A minibinder against a Ni,Fe-hydrogenase maturation factor

The starting design is a 65-residue minibinder with no well-defined place on its target, a Ni,Fe-hydrogenase maturation factor from Oscillatoriales. All structures and effects described here are model predictions, plausible but unverified by experiment.

Target sequence: MTEMSWLLIGYGSLLRGDDGVGQRIAAAVADWQLPGVRSLPRHQLTPELAESLAYVDLALFVDASLQGTEVRIEPLSADSGPTVMGHYLTPSSLLGMTQWLYERCPQAWLISIPGQDFGLGDTLSESVEEAMTQVLHRLRDWFMAANRPVLDVRSESLLLSSDLNPPDSVE

Starting binder: GVKVQRKGYDVVVVVPDVKPEEIDEVIEAVKEALKDYEIVEISHILTESGTLWIFVQIRPKGEEQ

Folding the sequences together gives this model.
């Protein structure tokens, strides 16, 4: 069966409060053991992920954000490729590395969850716990509904509420 | 293995999976192998497994000067 393959990478520090939300989402998705969905909790983005990204159809990056009040889902592009060879990678620079090294790149999005408390600690604030629950429900709907998902995210922000539908709900 | 890709006028040489204890030796070997090029920048990034990827941005001396 030809099903779309997904890679989700949730990243951030599990020891810095809400900064751990990306990893917690990735761990929860990994526990679902969904066919065609691979989910990786990571402390940070690393260059060997480029090969993993090169061989999937769709990618999701999940992290905490210092700004905003709403969960945002934004499309990413593999920009003009990486000229910066620093010690850290962003989703866009990792996708650029992927395209540059392997001549292929998945369609990708960044899910940003605004954090409230980034102090030393291994717990999420109440608002981020609620956001995580809603993101997980939305992700499950997408994975279960979308054998061929095309996320039409022309809006750069998406409010998570009980009324939100998957991006491809109007086929 | 070593990968070479063109980026604009520069070429980036990638040396994947270098052991941290070998980085100085690998960098010296890369500099010698690329001595006929202008080396613009050398950097490295740590992998999840604890190895390093080394990135060397070069440009041709005779064609880019």
């Amino acid at each position: 069966m030809t099903e779309m393959s997904w890679l989700l990478i949730g990243y951030g520090s599990l020891l810095r409060g809400d900064d751990g939300v990306g990893q917690r989402i990735a761990a929860a998705v990994a526990d679902w053991q969904l066919p065609g969905v691979r989910s990786l909790p990571r402390h940070q983005l690393t260059p060997e992920l480029a090969e993993s990204l090169a061989y999937v159809d769709l990618a999701l990056f999940v992290d905490a954000s210092l700004q905003g009040t709403e969960v945002r889902i934004e499309p990413l592009s593999a920009d003009s490729g990486p000229t910066v060879m620093g010690h850290y990678l962003t989703p866009s620079s990792l996708l650029g590395m992927t395209q540059w090294l392997y001549e292929r790149c998945p369609q990708a999005w960044l899910i940003s969850i605004p954090g409230q408390d980034f102090g030393l600690g291994d717990t999420l604030s109440e608002s981020v716990e609620e956001a995580m629950t809603q993101v997980l429900h939305r992700l499950r709907d997408w994975f279960m509904a979308a054998n061929r998902p095309v996320l039409d995210v022309r809006s750069e922000s998406l409010l998570l509420s009980s009324d939100l539908n998957p991006p491809d709900s109007v086929e | 293995g070593v990968k070479v890709q063109r980026k604009g006028y520069d070429v980036v040489v990638v040396v994947p999976d270098v052991k941290p204890e070998e980085i100085d030796e690998v960098i010296e070997a890369v500099k010698e192998a690329l001595k006929d090029y202008e080396i613009v920048e050398i950097s490295h990034i740590l992998t999840e497994s604890g190895t390093l990827w080394i990135f060397v941005q070069i440009r041709p001396k005779g064609e880019e000067q």

Each round mutates the baseline, the best design so far, and only an improvement replaces it.

In the first round, K3L+S43A is predicted to leave binding essentially unchanged. The mutations make the binder's first and third strands more hydrophobic, but it still finds no settled position, so we learn little about either site.

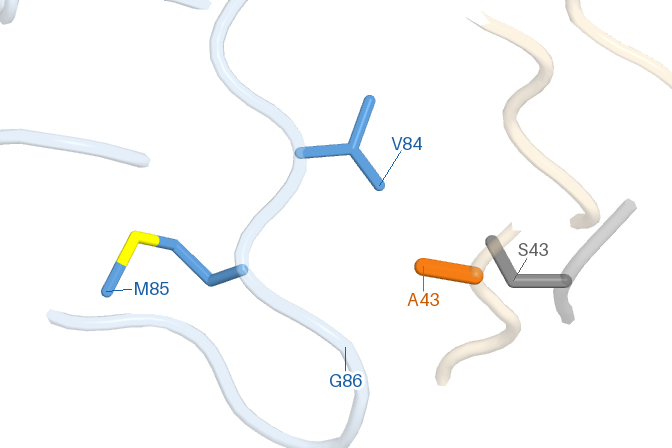
S43A near target Val84, Met85 and Gly86, with the old side chain gray, the new one orange and target residues blue. The close-ups each come from a single predicted structure, whose polar contacts are dashed; only those that persist from model to model count as bonds in the text.

The binder with K3M+Q5K is predicted to outbind the baseline by a wide margin. It now docks, with Met3 against target Leu101. Binder Lys5 lies along target Trp100 and Leu101, hydrogen-bonds to the Leu101 backbone and forms a salt bridge with target Glu103. Lysine's long hydrocarbon stem and charged tip seem to suit this mixed surface, though the credit belongs to the pair. This becomes the baseline.

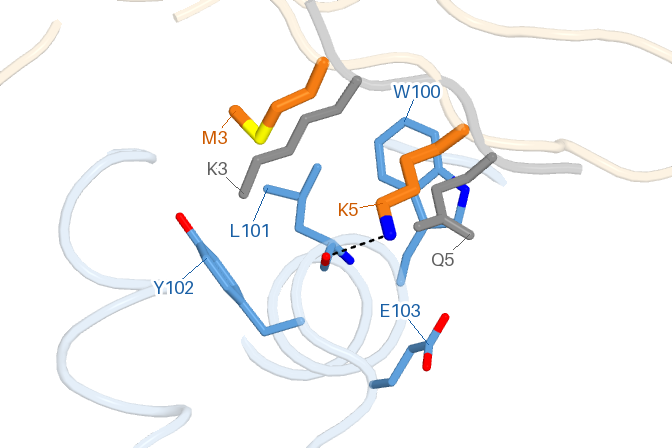
K3M+Q5K beside target Trp100, Leu101, Tyr102 and Glu103.

With K5Y+R6F, the target should find the binder a much looser partner. The docking becomes uncertain. Tyrosine cannot reproduce Lys5's salt bridge to target Glu103, a plausible cause, and the second mutation replaces Arg6, whose backbone bonded to target Trp100.

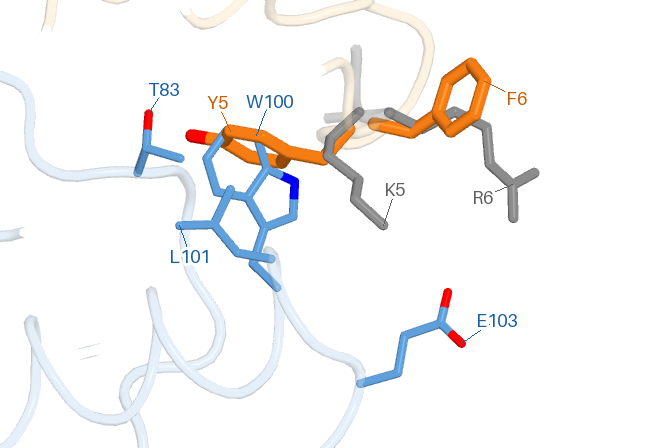
K5Y+R6F near target Trp100, Leu101 and Glu103.

The K7F+E48S variant should bind about as well as the baseline. Binder position 7 trades target Pro82 for Val84 and Trp100. In the binder's loop, Ser48 gives up contact with target Arg42 but keeps the backbone hydrogen bond to the target's own Glu48 and adds another bond to it. Gains and losses may simply cancel.

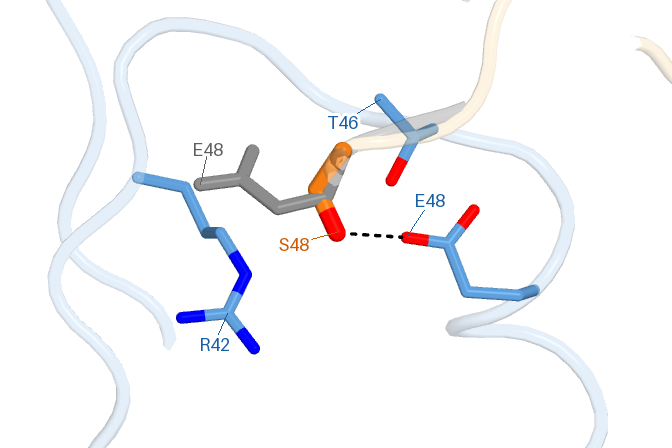
Binder E48S near target Arg42, Thr46 and Glu48.

If K19E+L46V is introduced, binding is expected to weaken sharply. Binder loop position 19 has no lasting target contact either way, and Leu46 only grazed target Gln44, Thr46 and Pro47, which valine no longer does. Yet the binder shifts: Lys7 takes over target Glu103 from Lys5, and Arg6 loses its backbone bond. Such slight local contacts do not explain the move.

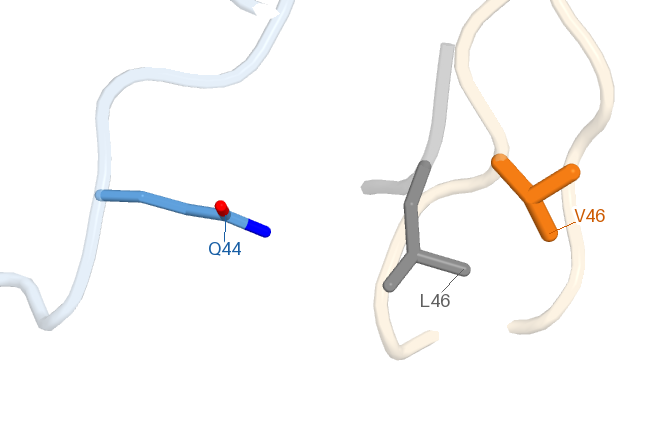
L46V near target Gln44.

S43L+F55Y is predicted to reduce affinity greatly, and leaves no dependable docking. Binder Ser43 only brushed target Val84, while Phe55, on the fourth strand, rested against target Met97 and Trp100. A hydroxyl may be unwelcome on that nonpolar patch, or leucine may crowd the edge.

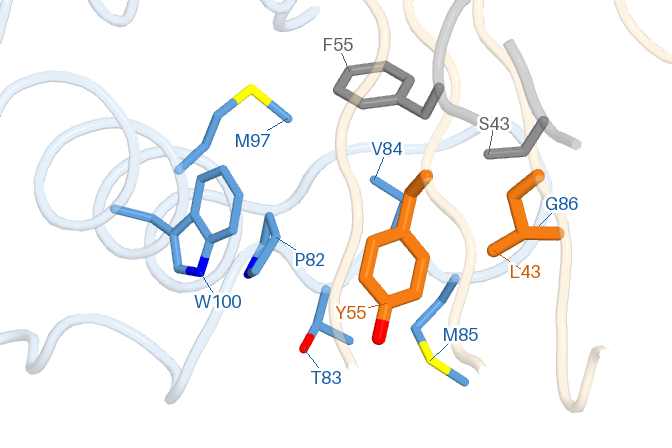
S43L+F55Y near target Val84, Met85, Met97 and Trp100.

I45V+E48L weakens predicted binding severely, again unsettling the complex. Binder Ile45 lay against target Pro47, Val84 and Leu89, and valine may be too short to span them. Leucine meanwhile puts a nonpolar group in the loop facing the target's charged Arg42 and Glu48.

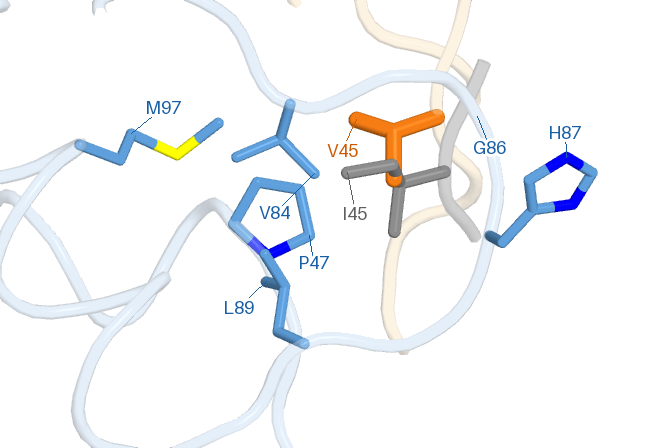
I45V near target Pro47, Val84 and Leu89.

The binder with K7L+I45Q outperforms the baseline in the model. Leu7 leaves target Pro82 for Gly81, Met85 and Trp100, a largely nonpolar setting. Binder Gln45 loses target Val84 but keeps Pro47 and Leu89, and adds a hydrogen bond to the backbone of Gly86 in a target loop. Either could account for the gain, and both carry forward in the new baseline.

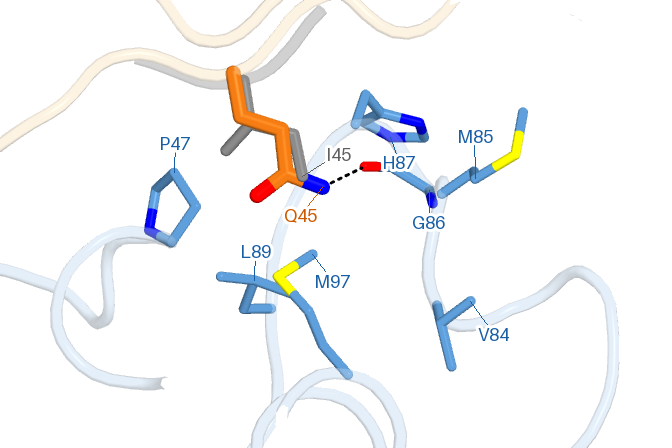
I45Q near target Pro47, Gly86 and Leu89.

Given L7F+L46V, the target is expected to find the binder a far looser partner, with no clear docking. Phenylalanine may fit less well than leucine by target Gly81, Met85 and Trp100, but it was tolerated earlier. L46V has now appeared in two large losses, making it the likelier suspect.

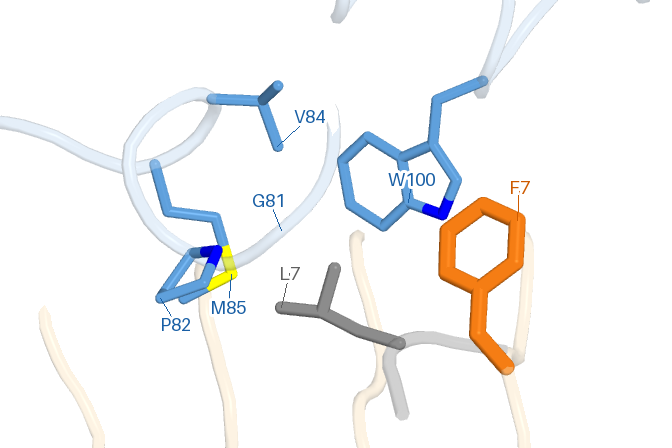
L7F near target Gly81, Met85 and Trp100.

The L7D+T47K variant should bind much less tightly than the baseline. Its placement is unresolved. Aspartate brings a short, charged side chain to where leucine covered target Met85 and Trp100, probably at a cost in desolvation. Lysine replaces binder Thr47, which sat against target Glu48, and the opposite charges bring no rescue.

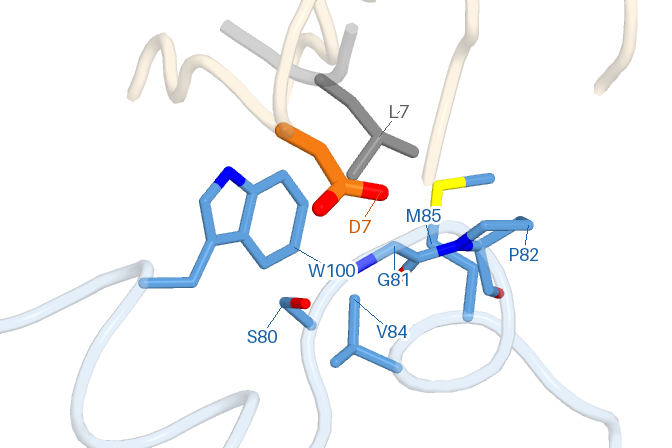
L7D near target Gly81, Met85 and Trp100.

If Q45M+Q57E is introduced, predicted binding stays about the same. Binder Met45 keeps target Pro47 and Leu89 and reaches Met97, but loses the Gly86 bond. Binder position 57 gives up a marginal touch on target Met85, and Leu7 slips off Gly81. Extra nonpolar contact perhaps offsets the missing bond, and the baseline stands.

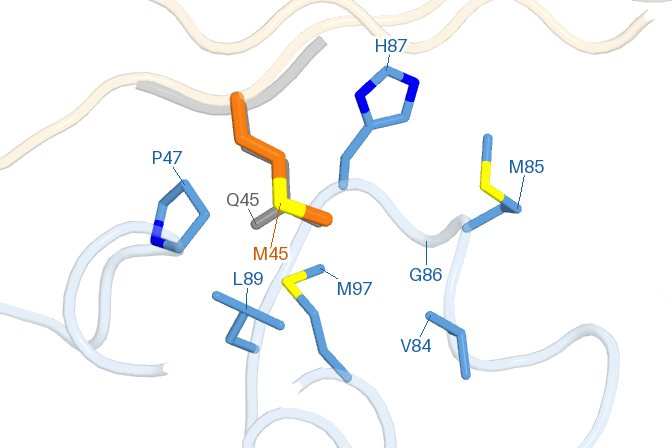
Q45M near target Pro47, Gly86, Leu89 and Met97.

L7K+V14A is computed to be a strongly affinity-reducing change. Binder Lys7 keeps target Trp100, bonding to its backbone, but leaves Gly81 and Met85 and pairs with Glu103. Lys5 loses that salt bridge and Arg6 its backbone bond. Lysine served at position 7 in an earlier baseline, so V14A may matter too: it removes a light touch on target Trp100 and Leu101 and may loosen the binder's sheet.

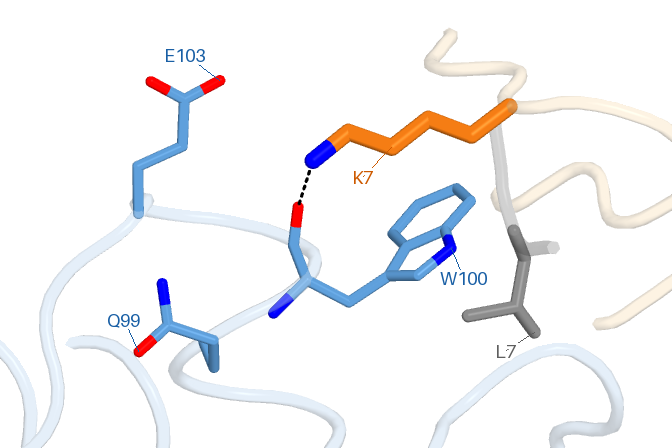
L7K near target Gln99, Trp100 and Glu103.

S43E+Q45K is predicted to weaken binding greatly. No reliable complex emerges. Both mutations put charge beside nonpolar target residues, Met85 for binder position 43 and Pro47 and Leu89 for position 45, where lysine also displaces the amide that bonded to Gly86.

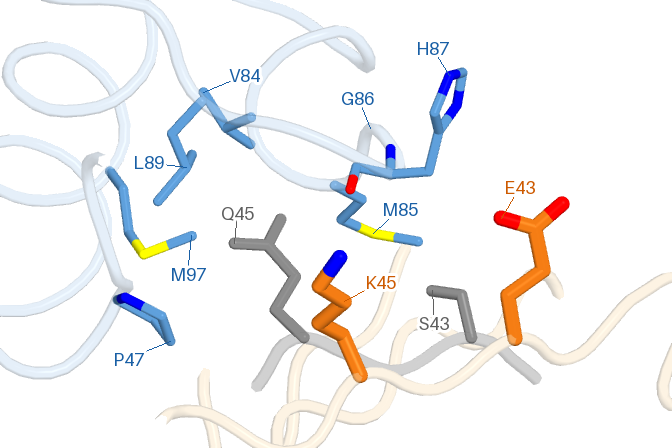
S43E+Q45K near target Pro47, Met85, Gly86 and Leu89.

The binder with E48N+Q57S should roughly match the baseline. Asn48 loses the salt bridge that this baseline makes with target Arg42, yet still leans on it and keeps the backbone bond to target Glu48. Binder Ser57 skims target Met85 as glutamine did, and Leu7 picks up Val84. The loop's charge looks dispensable.

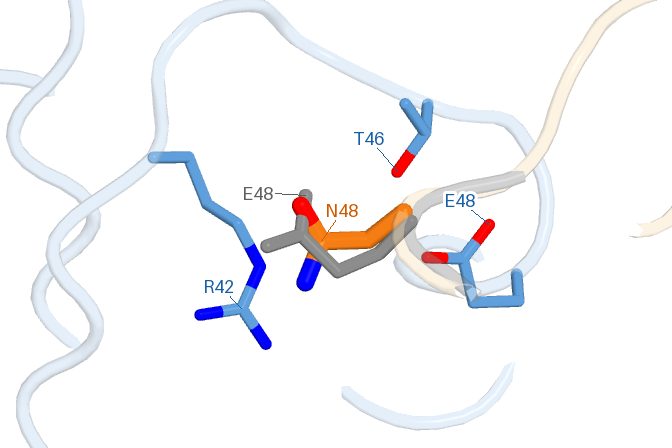
Binder E48N near target Arg42, Thr46 and Glu48.

With T47S+E48I, the target should find the binder a much looser partner. The docking is no longer defined. Serine removes a methyl group from the residue resting on target Glu48. Isoleucine cannot pair with target Arg42, but neither could asparagine, so its hydrophobicity or branching is the likelier problem at that position.

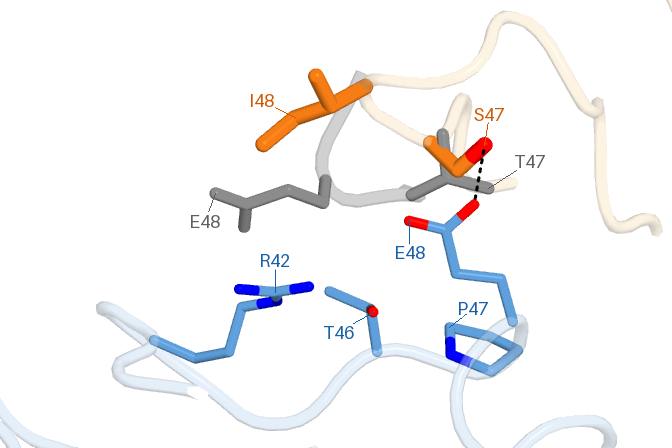
T47S+E48I near target Arg42, Thr46, Pro47 and Glu48.

The V12A+E48Y variant is expected to bind far less tightly, with its position left in doubt. Val12, on the binder's second strand, contacted target Met85 and Trp100, and alanine probably leaves a gap. Tyrosine adds a bulky ring to the loop by target Arg42.

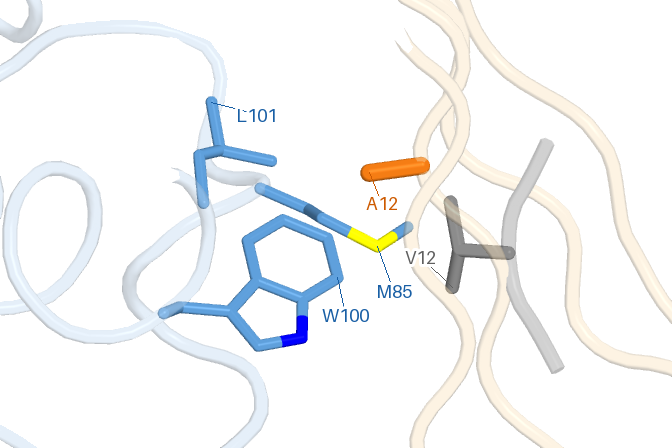
V12A near target Met85, Trp100 and Leu101.

If R6Y+E48V is introduced, modelled binding falls steeply and the binder loses its defined seat. Arg6 bonded to target Trp100 through its backbone, which tyrosine could also do, so contacts say little there. Valine is another hydrophobic residue facing target Arg42 and Glu48.

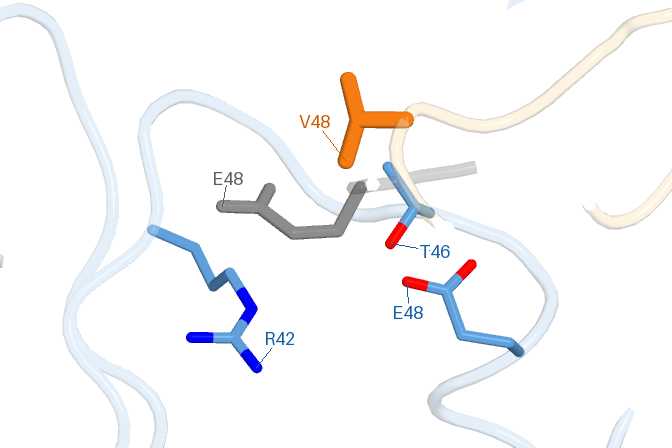
Binder E48V near target Arg42, Thr46 and Glu48.

R6F+T47N is predicted to reduce affinity substantially. Binder Phe6 keeps the backbone bond to target Trp100, Asn47 hydrogen-bonds to target Thr46 and Glu48, and binder Ser49 also bonds to that glutamate. But Gln45 loses target Gly86 and Leu89, and Leu7 loses Gly81. The new polar contacts seem to come at the expense of more useful ones.

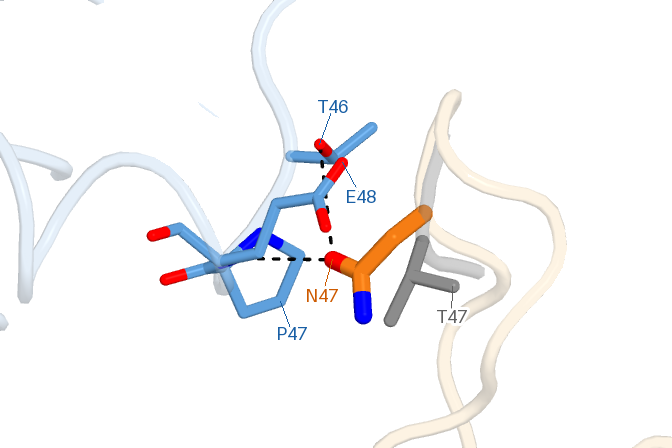
T47N near target Thr46, Pro47 and Glu48.

The best design is therefore K3M+Q5K+K7L+I45Q, with a well-defined modelled interface and far better predicted binding than the start.

Final binder: GVMVKRLGYDVVVVVPDVKPEEIDEVIEAVKEALKDYEIVEISHQLTESGTLWIFVQIRPKGEEQ

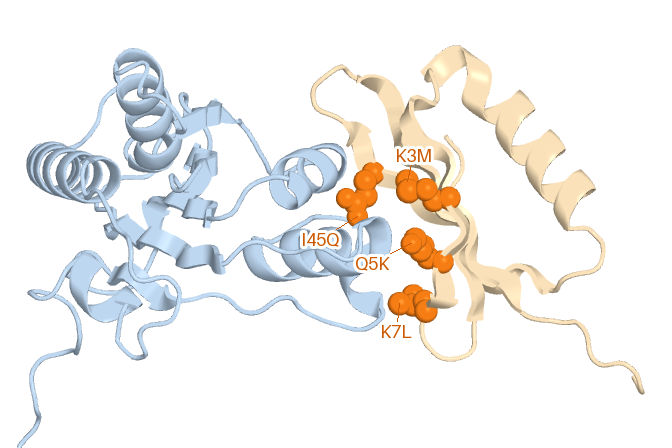
The final complex, target pale blue and binder pale orange, with side chains that differ from the start as orange spheres.

The predictions favor a binder that covers the target's helical residues Met85, Met97, Trp100 and Leu101 with hydrophobic side chains, here Met3, Leu7, Val12, Trp53 and Phe55. At the rim they favor Lys5 reaching target Glu103, alongside the Arg6 backbone bond to Trp100. Binder position 45 suits an uncharged side chain long enough to lie on target Pro47 and Leu89, such as glutamine or methionine. Position 47 does best as threonine against target Glu48, and loop position 48 as a polar, nonaromatic residue: glutamate, asparagine or serine. Position 57 appears forgiving.

Because the mutations came in pairs, the warnings are inferences. The predictions disfavor hydrophobic or aromatic residues at binder position 48, aromatics at 5 and 6, aspartate at 7, lysine at 45, larger residues at 43, a hydroxyl on Phe55, and trimming Val12, Val14 or Leu46.